The starting design is a 126-residue nanobody that sits against its target, a nitroreductase family deazaflavin-dependent oxidoreductase from the Terrabacteria group, by way of CDR2, CDR3 and some framework residues. Every structure and binding outcome described here is computed, not measured.

Target sequence: MTPVDLSQFADEEYCHLTTRGRITGKPHEIEIWFVVHNGALYLMSGGMDKSDWVKNLLKDPNVAIRIAGQTFNATAALLEDKTIEREVRMKMTIKYNEWEGNDPSEWARTALAVGFEIKEN

Starting nanobody: QVQLVESGGGLVQAGGSLRLSCAASGLTVSSYTMAWFRRAPGKEREFVAAIIRHDTARYYADSVKGRFTISRDHAKNTVSLQMNSLRPEDTAVYYCAATSSDDDEGYDDEEYYDYWGQGTRVTVSA

Backbone model:
């Protein structure tokens, strides 16, 4: 059995993250930026820990991620490794070098980073 | 004074496409959570899409996922809704809305939005 090769998705523009609503238990799906780094996915929240999707995954870290029509189960955790954090933030700025007529570098420097480890099935 | 002005509505055949625009003044669209709602004849206003302030996260109602795309243009200070694969049930007046609230948990609740446009009518014919 071969582990999922996330590198094939590295250039996809968006992923779709589904978290379990912490109040309702119902799925909440967002379309959002992501980067791939060392076999894991990383997303960022400009709303920090106030965003719905971060609050949801802090209560239940079992999430689903859809990329290019493929759905993966994943385990979410806040990114705490400073070396990985620096690399992820750099990748985010490189991958998304323009944001709606603006430079995303300030957002990439300050947003809350969340890592996602894909569960093998 | 904040003002939101929608445009781009019209008559389109089922299966067609239409792009709505919301021009903002008195606020910066990247600093606000911007949303589209719609009201079909005889129905309550319902959430369509939102793009979150200071963030890349976008939300869509189940009925429009895969067909509609919300986006911002900072240079023009506009929010757009690209509507593809239109259906007769998409017929509605479409409203642009904005809030500076940091709490996006209520993104699909019209009571969370402080500013509203007057709406632009979209009619999708069979």
């Amino acid at each position: 059995m071969t582990p999922v090769d996330l590198s094939q998705f590295a250039d996809e523009e968006y992923c779709h993250l589904t978290t379990r609503g912490r109040i309702t238990g119902k799925p909440h799906e967002i379309e959002i930026w992501f980067v791939v780094h060392n076999g894991a996915l990383y997303l960022m929240s400009g709303g920090m820990d106030k965003s719905d999707w971060v609050k949801n995954l802090l209560k239940d870290p079992n999430v689903a991620i859809r990329i290019a029509g493929q759905t993966f189960n994943a385990t979410a955790a806040l990114l705490e490794d400073k070396t990985i954090e620096r690399e992820v933030r750099m990748k985010m700025t490189i991958k998304y070098n323009e944001w709606e007529g603006n430079d995303p570098s300030e957002w990439a420097r300050t947003a809350l980073a969340v890592g996602f480890e894909i569960k093998e099935n | 004074q904040v003002q939101l002005v929608e445009s781009g509505g019209g008559l389109v055949q089922a299966g067609g496409s239409l792009r709505l625009s919301c021009a903002a003044s008195g606020l910066t669209v990247s600093s606000y959570t911007m949303a589209w709602f719609r009201r079909a004849p005889g129905k309550e206003r319902e959430f369509v899409a939102a793009i979150i302030r200071h963030d890349t996260a976008r939300y869509y109602a189940d009925s429009v996922k895969g067909r509609f795309t919300i986006s911002r243009d900072h240079a023009k200070n506009t929010v757009s809704l690209q509507m593809n694969s239109l259906r007769p049930e998409d017929t509605a007046v479409y409203y642009c809305a904005a809030t500076s609230s940091d709490d996006d948990e209520g993104y699909d609740d019209e009571e969370y939005y402080d500013y509203w446009g007057q709406g632009t009518r979209v009619t999708v014919s069979a």

Residues are numbered sequentially along each chain, not by an antibody scheme. In CDR2, Asp55 lies against the target's Ser45 and Gly46, Thr56 rests among target tryptophans, and Arg58 pairs with the target's Glu31 through both backbone and charge. Framework residues Lys65 and Arg72 form salt bridges with the target's Glu29 and Glu100, respectively. An acidic run in CDR3, from Asp102 through Glu105, faces the target's Arg22, Lys50, Asp52 and Lys55. Each mutant is made from, and compared with, the best design so far, called the reference.

The first swap is Asp55 to Lys, replacing a residue that hydrogen-bonds to the target backbone at Gly46 and Gly47. The mutant is predicted to lose a great deal of affinity. It cannot be placed reliably on the target, so its contacts are unknown. A site that suits a short carboxylate probably cannot accommodate a long, positive side chain.

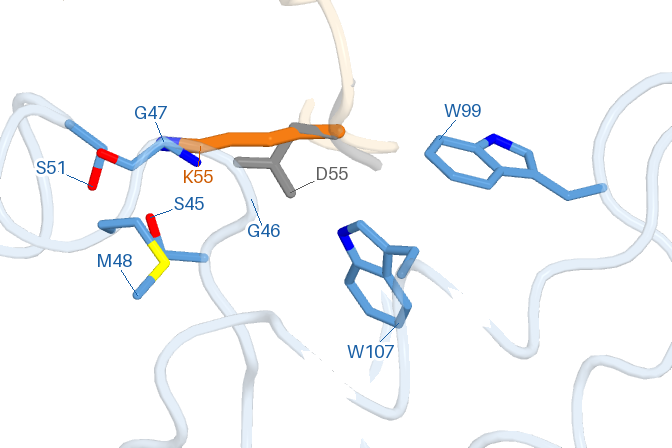
Asp55 to Lys, overlaid on the reference pose, with the old side chain gray, the new one orange and target residues, including Ser45, Gly46 and Gly47, blue. Throughout, dashed lines are the polar contacts of just the one model drawn; the text goes by what most predictions agree on, which may be fewer bonds.

The next mutant combines His54 to Phe, Asp104 to Ile and Tyr113 to Phe. His54 grazes the target's Gly46, Trp99 and Trp107, Asp104 meets its Ser51 and Asp52, and Tyr113 has no lasting contact. Given these swaps, the mutant is expected to surpass the reference in binding, and all three are carried forward. Phe54 lies against the target's Gly46 and Gly47, with backbone hydrogen bonds to Gly46 and Trp107. Ile104 only brushes the target, and Phe113 stays clear. Better packing and the removal of a negative charge beside the target's Asp52 may both help, but this mutant cannot separate them.

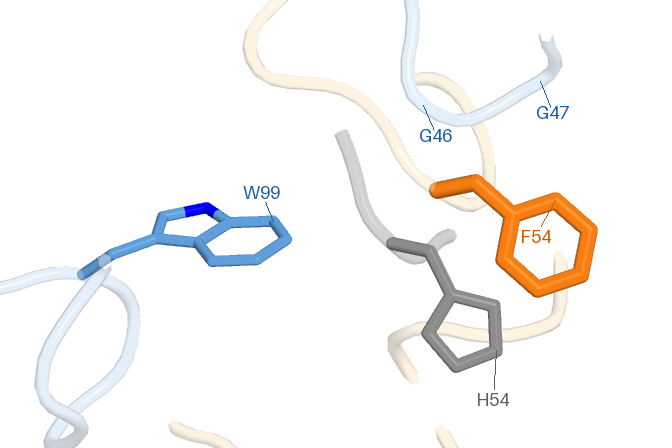
His54 to Phe beside the target's Gly46, Gly47 and Trp99.

Glu105 to Pro alters a residue that, in the new reference, hydrogen-bonds to the target backbone from Arg22 through Thr24 and to the side chains of Thr24 and His28. In the prediction this looks like a far worse binder, and no dependable pose emerges. Proline lacks the carboxylate that this loop appears to cradle, and it may also distort CDR3.

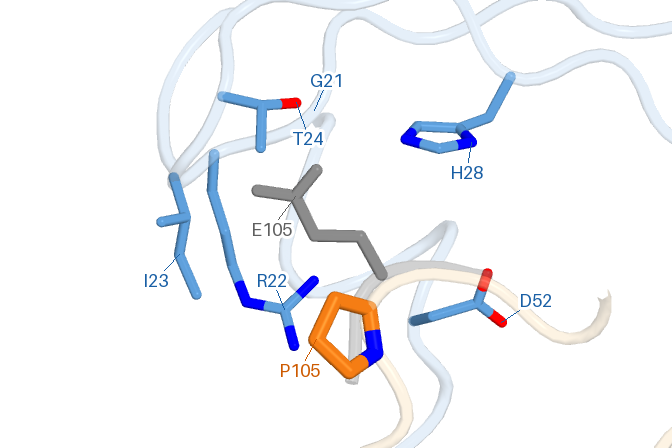
Glu105 to Pro, overlaid on the reference pose near the target's Arg22, Ile23, Thr24 and His28.

Thr56 to Ala shortens a residue that touches the target's Trp33, Trp99 and Trp107 and hydrogen-bonds to the Trp33 backbone. Set against the reference, the mutant's computed binding is much worse. Alanine retains only the packing against Trp33, and the binder's Asp55 loses a hydrogen bond to the target's Trp53. A methyl group seems too small to span the tryptophan cluster.

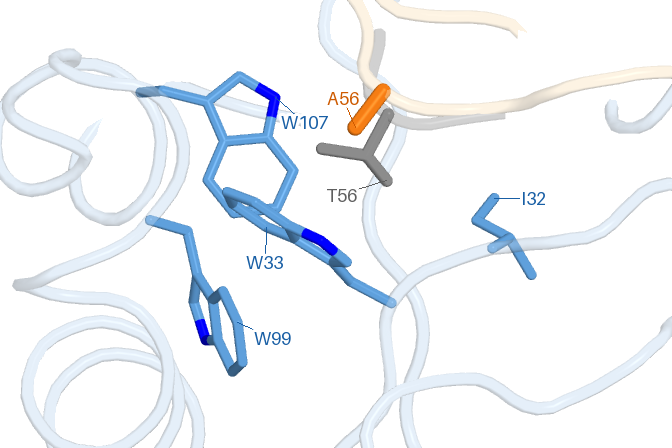
Thr56 to Ala among the target's Ile32, Trp33, Trp99 and Trp107.

The binder is next altered by Ile51 to Arg, at a CDR2 position with no persistent target contact. Its modelled grip tightens, and the mutant becomes the reference. Arg51 forms a salt bridge with the target's Glu100, which the binder's Arg72 already engages and now also holds through a backbone hydrogen bond. The likely gain is a positive charge with enough reach to meet this acidic loop residue.

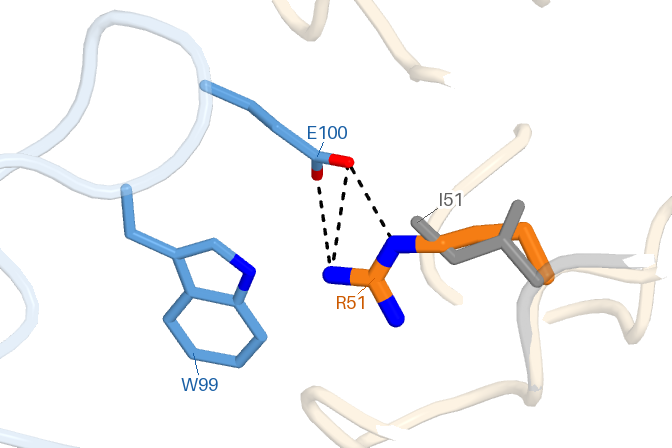
Ile51 to Arg near the target's Trp99 and Glu100.

Phe54 to Trp, Tyr59 to Arg and Glu105 to Asp come together. On the target, Phe54 covers Gly46 and Gly47, Tyr59 lies along His28, Glu29 and Ile30, and Glu105 holds the loop around Thr24. The mutant is predicted to lose affinity. Trp54 adds contact with the target's Ser51 but gives up a backbone bond to Gly47, Arg59 retains only His28, and Asp105 still engages the loop. Reduced packing along the target strand may contribute, though no single swap can be blamed.

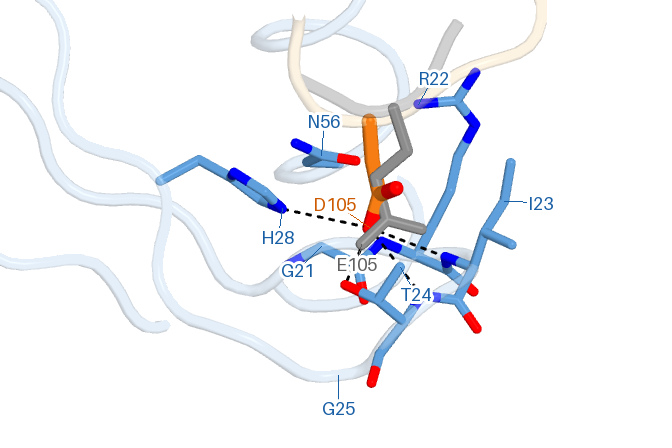
Glu105 to Asp beside the target's Arg22, Ile23, Thr24 and His28.

Thr56 to His puts a ring where threonine touches the three target tryptophans. Given this swap, the mutant is expected to fall short of the reference in binding. His56 makes a backbone hydrogen bond with the target's Trp33 and rests against Trp33 and Trp107, but no longer meets Trp99. The larger, flat side chain probably fits the cluster less well.

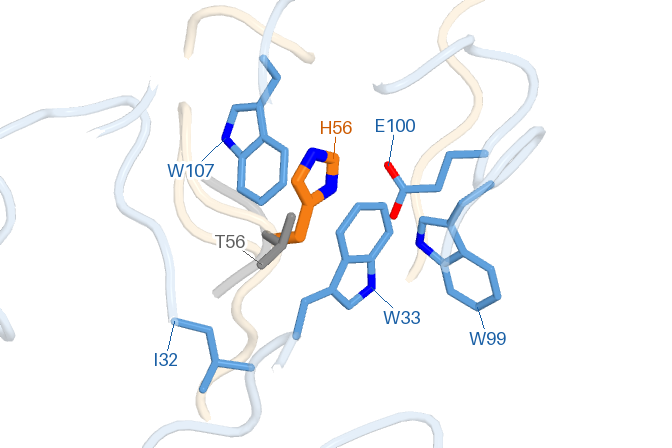
Thr56 to His with the target's Trp33, Trp99 and Trp107.

Thr56 to Val keeps the branched shape that sits among those tryptophans and exchanges the hydroxyl for a methyl group. As modelled, it looks like a worse binder than the reference. Valine touches all three rings and the target's Ile32, but the hydrogen bond to Trp33 is gone, and the binder's Phe54 parts from the target's Gly46. Packing alone is apparently not enough here.

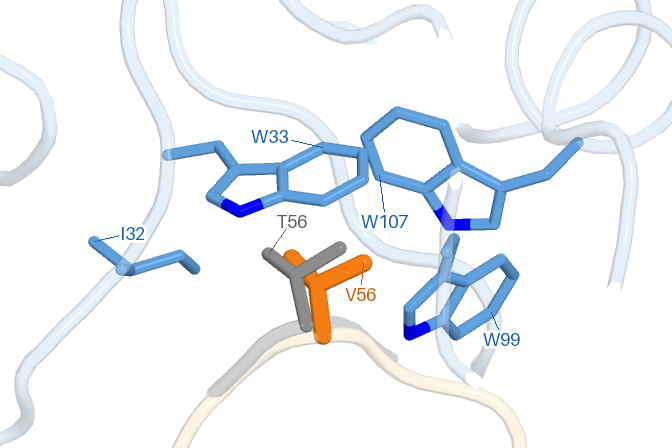
Thr56 to Val against the target's Ile32, Trp33, Trp99 and Trp107.

Thr56 to Pro also removes the hydroxyl, placing a compact ring at the same tryptophan contacts. The mutant's computed binding is judged better than that of the reference, and the swap is kept. Pro56 touches all three tryptophans and forms a backbone hydrogen bond with Trp33, while the binder's Asp55 gains bonds to the target's Ser45 and Gly46. Proline thus combines features that histidine and valine each supply only in part, and its rigidity may steady CDR2.

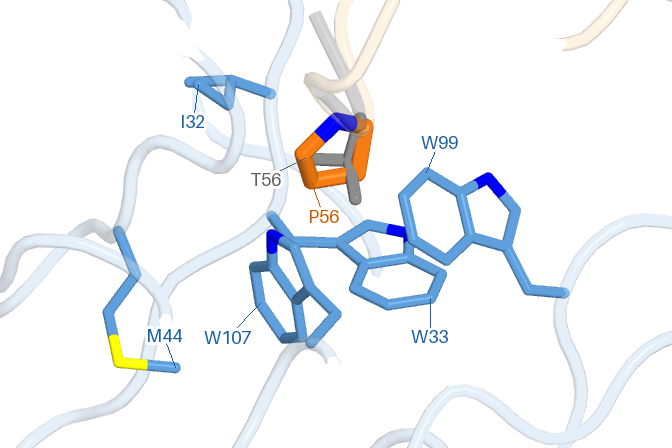
Thr56 to Pro among the target's Trp33, Met44, Trp99 and Trp107.

The binder is then altered by Arg51 to Leu, at the residue paired with the target's Glu100. Its predicted grip loosens sharply. Leucine finds no lasting partner, and Pro56 loses its backbone bond to the target's Trp33. Since neither leucine nor isoleucine matches arginine, charge and reach seem to matter more here than hydrophobic bulk.

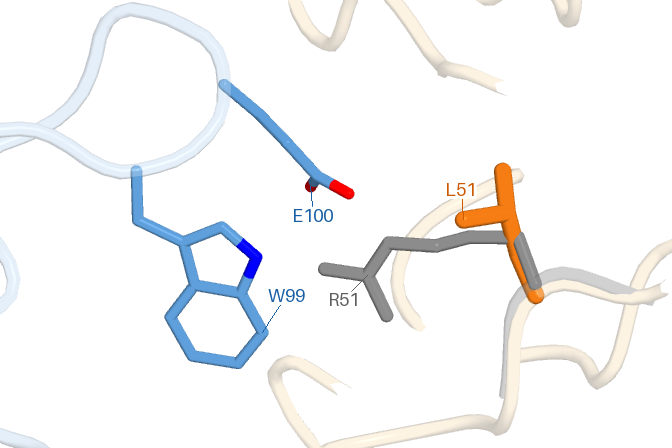
Arg51 to Leu near the target's Trp99 and Glu100.

A CDR3 mutant joins Asp102 to Glu, Tyr107 to Lys and Asp108 to Met. Asp102 touches the target's Lys50 and Lys55, Tyr107 leans on its Asp52, and Asp108 skims its Lys26. The mutant is predicted to keep about the same affinity, and the reference stands. Glu102 spreads over the target's Gly47, Lys50 and Ser51 and bonds to the Asp52 backbone, while Lys107 approaches the like charge of the target's Arg22 and Met108 makes no regular contact. Gains and losses plausibly cancel.

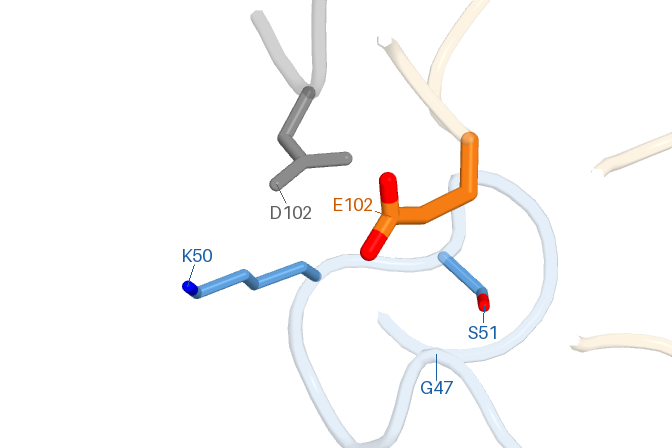
Asp102 to Glu near the target's Gly47, Lys50 and Ser51, with the reference overlaid on the mutant's pose.

Arg51 to Leu returns alongside Asp102 to Leu and Asp108 to Leu. The old residues meet, in turn, the target's Glu100, its Lys50 and Lys55, and, faintly, its Lys26. Given these swaps, binding is expected to fall far short of the reference. The Arg51 salt bridge disappears, Leu102 keeps only the contact with Lys50, and Leu108 has no stable partner. Arg51 to Leu is very costly alone and could account for this, so little can be concluded about the other two.

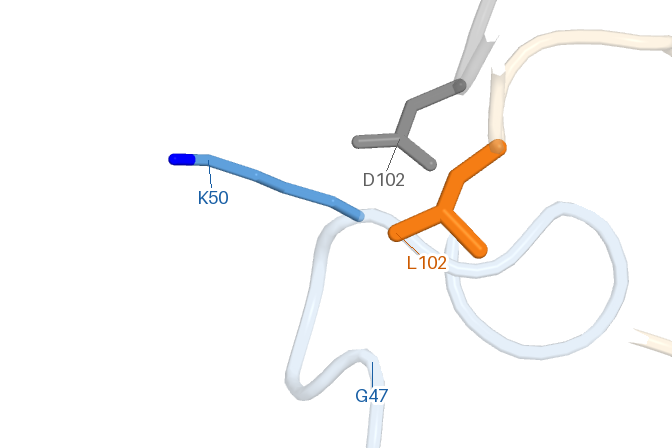
Asp102 to Leu beside the target's Gly47 and Lys50.

Phe54 to His restores the starting residue at the position covering the target's Gly46 and Gly47. By prediction it looks like a worse binder than the reference. Histidine keeps the same packing partners and the backbone bond to Gly46, so the local contacts do not explain the loss, although the binder's Gly106 and Tyr107 let go of the target's Asp52. This isolated swap does support a contribution from Phe54 itself.

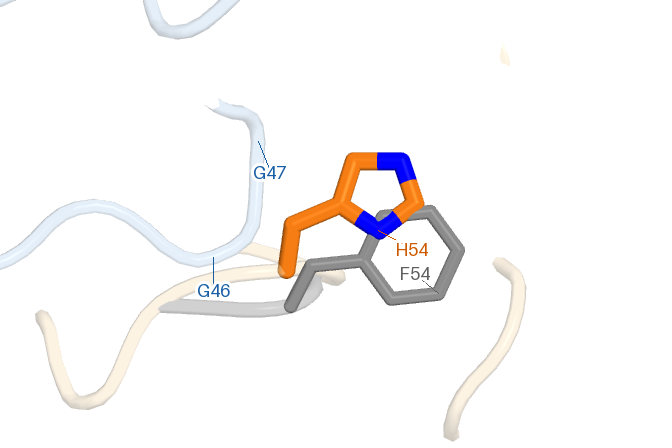
Phe54 to His against the target's Gly46 and Gly47.

Ala57 to Met enlarges a CDR2 residue that rests on the target's Ile32. Weighed against the reference, its predicted binding is far worse. Methionine touches the target's Trp33 as well, but the binder's Phe54 loses its backbone bond to Gly46, and Asp55 loses its bonds to Ser45 and Gly47. The extra bulk probably levers the neighboring residues out of position.

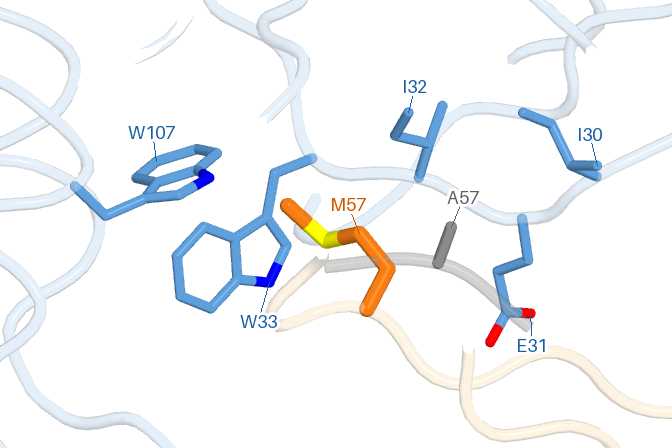
Ala57 to Met along the target's Ile30, Glu31, Ile32 and Trp33.

The binder is altered by Phe54 to His, Tyr59 to Gly and Ile104 to Leu, at residues that respectively meet the target's glycine pair, Glu29 and Arg22. Its computed grip loosens. His54 and Leu104 preserve the earlier contacts, while Gly59 scarcely reaches Glu29. The histidine swap is unfavorable by itself and may be explanation enough, leaving the other two effects unresolved.

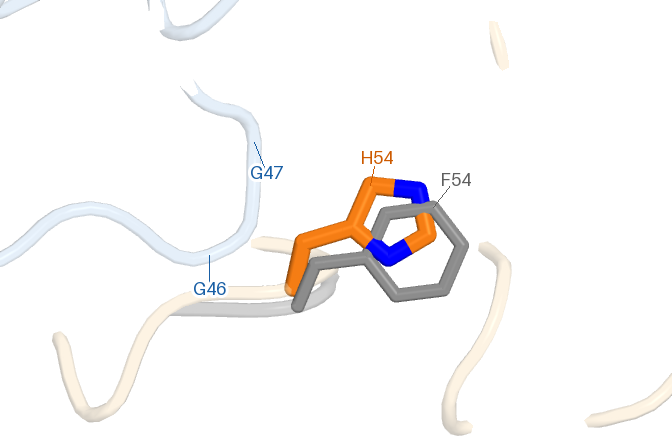
Phe54 to His in the triple mutant, beside the target's Gly46 and Gly47.

Another mutant carries Asp55 to Ile, Asp102 to Val and Glu105 to Tyr. Asp55 now hydrogen-bonds to the target's Ser45, Ser51 and Trp53 as well as the glycine backbone, Asp102 meets its Lys50 and Lys55, and Glu105 holds its Thr24 loop. A large loss of affinity is predicted, with no trustworthy placement on the target. Removing two richly bonded carboxylates, at 55 and 105, is the likely cause, though each swap's share is unknown.

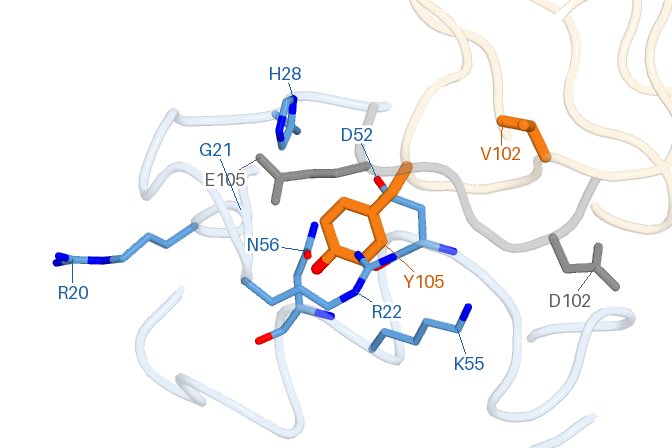
Glu105 to Tyr and Asp102 to Val, overlaid on the reference pose near the target's Arg22, His28, Asp52 and Lys55.

Pro56 to Arg brings a long, charged side chain to the position touching the three target tryptophans. Given this swap, the mutant is expected to bind far less well than the reference. Arg56 touches Trp33 and Trp107 but loses Trp99 and the backbone hydrogen bond, and the binder's Arg72 loses its salt bridge with the target's Glu100. Arginine is probably too large to settle into the cluster.

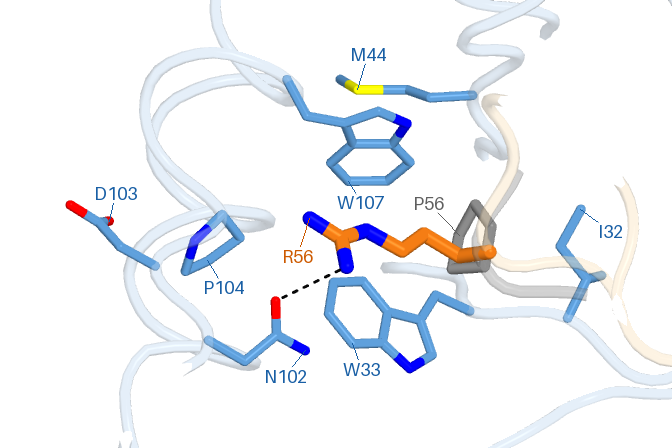
Pro56 to Arg near the target's Ile32, Trp33, Met44 and Trp107.

Asp55 to Tyr, Tyr59 to His and Tyr107 to Asn change residues that meet, respectively, the target's polar site around Ser45, its Glu29 and its Asp52. In the prediction this looks like a much worse binder, with a pose too uncertain to interpret. The swaps are not separable, but every mutant lacking Asp55 behaves this way, which points to the loss of its hydrogen bonds.

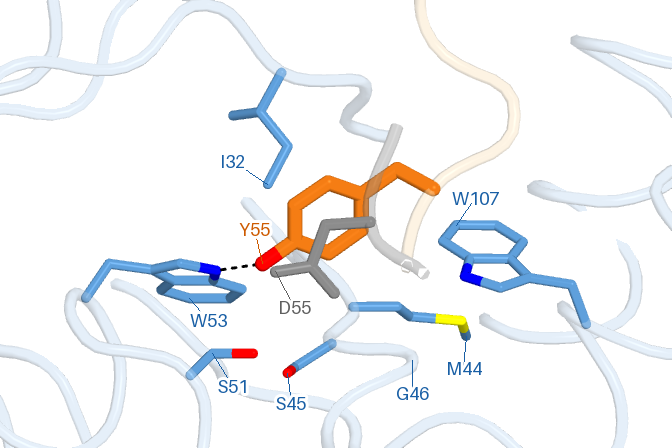
Asp55 to Tyr, overlaid on the reference pose near the target's Ser45, Gly46, Ser51 and Trp53.

The best design overall carries Ile51 to Arg, His54 to Phe, Thr56 to Pro, Asp104 to Ile and Tyr113 to Phe. It is predicted to bind far better than the starting nanobody, and its interface is modelled with confidence. The swaps at 104 and 113 are never tested alone, so their own value is uncertain.

Its sequence: QVQLVESGGGLVQAGGSLRLSCAASGLTVSSYTMAWFRRAPGKEREFVAARIRFDPARYYADSVKGRFTISRDHAKNTVSLQMNSLRPEDTAVYYCAATSSDDIEGYDDEEYFDYWGQGTRVTVSA

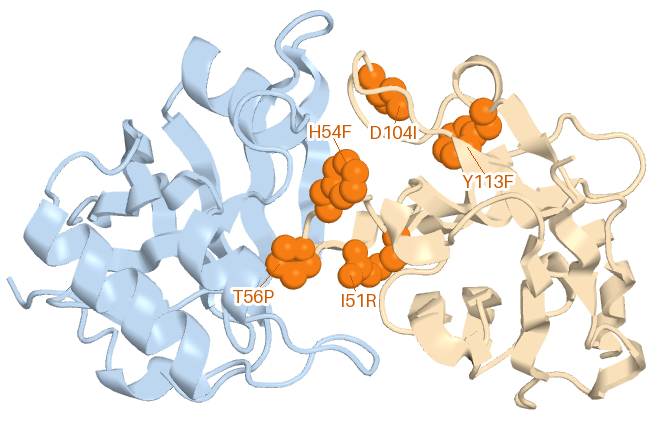
The final complex, with the target pale blue, the binder pale orange and the side chains that differ from the start as orange spheres.

Against this target, the predictions favor a closely fitted CDR2 and two acidic anchors. The binder's Asp55 bonds into the site formed by the target's Ser45, Gly46, Gly47, Ser51 and Trp53, and its Glu105 holds the target loop from Arg22 through Thr24, together with His28. Binder position 56 does best with a compact residue that touches all three target tryptophans and bonds to the Trp33 backbone, with proline ahead of threonine. On either side of the Asp55 and Pro56 pair, phenylalanine is preferred to histidine at 54, and small alanine to methionine at 57.

Around this core, the favored design meets target glutamates with positive side chains: Arg51 and Arg72 at Glu100, Arg58 at Glu31 and Lys65 at Glu29, although only position 51 is tested directly. Binder positions 102, 107 and 108 appear more tolerant, on the evidence of one combined mutant. The predictions weigh against removing either anchoring carboxylate, putting an aliphatic residue at 51, shrinking 56 to alanine or giving up its hydrogen bond, and crowding 56 or 57 with a large side chain.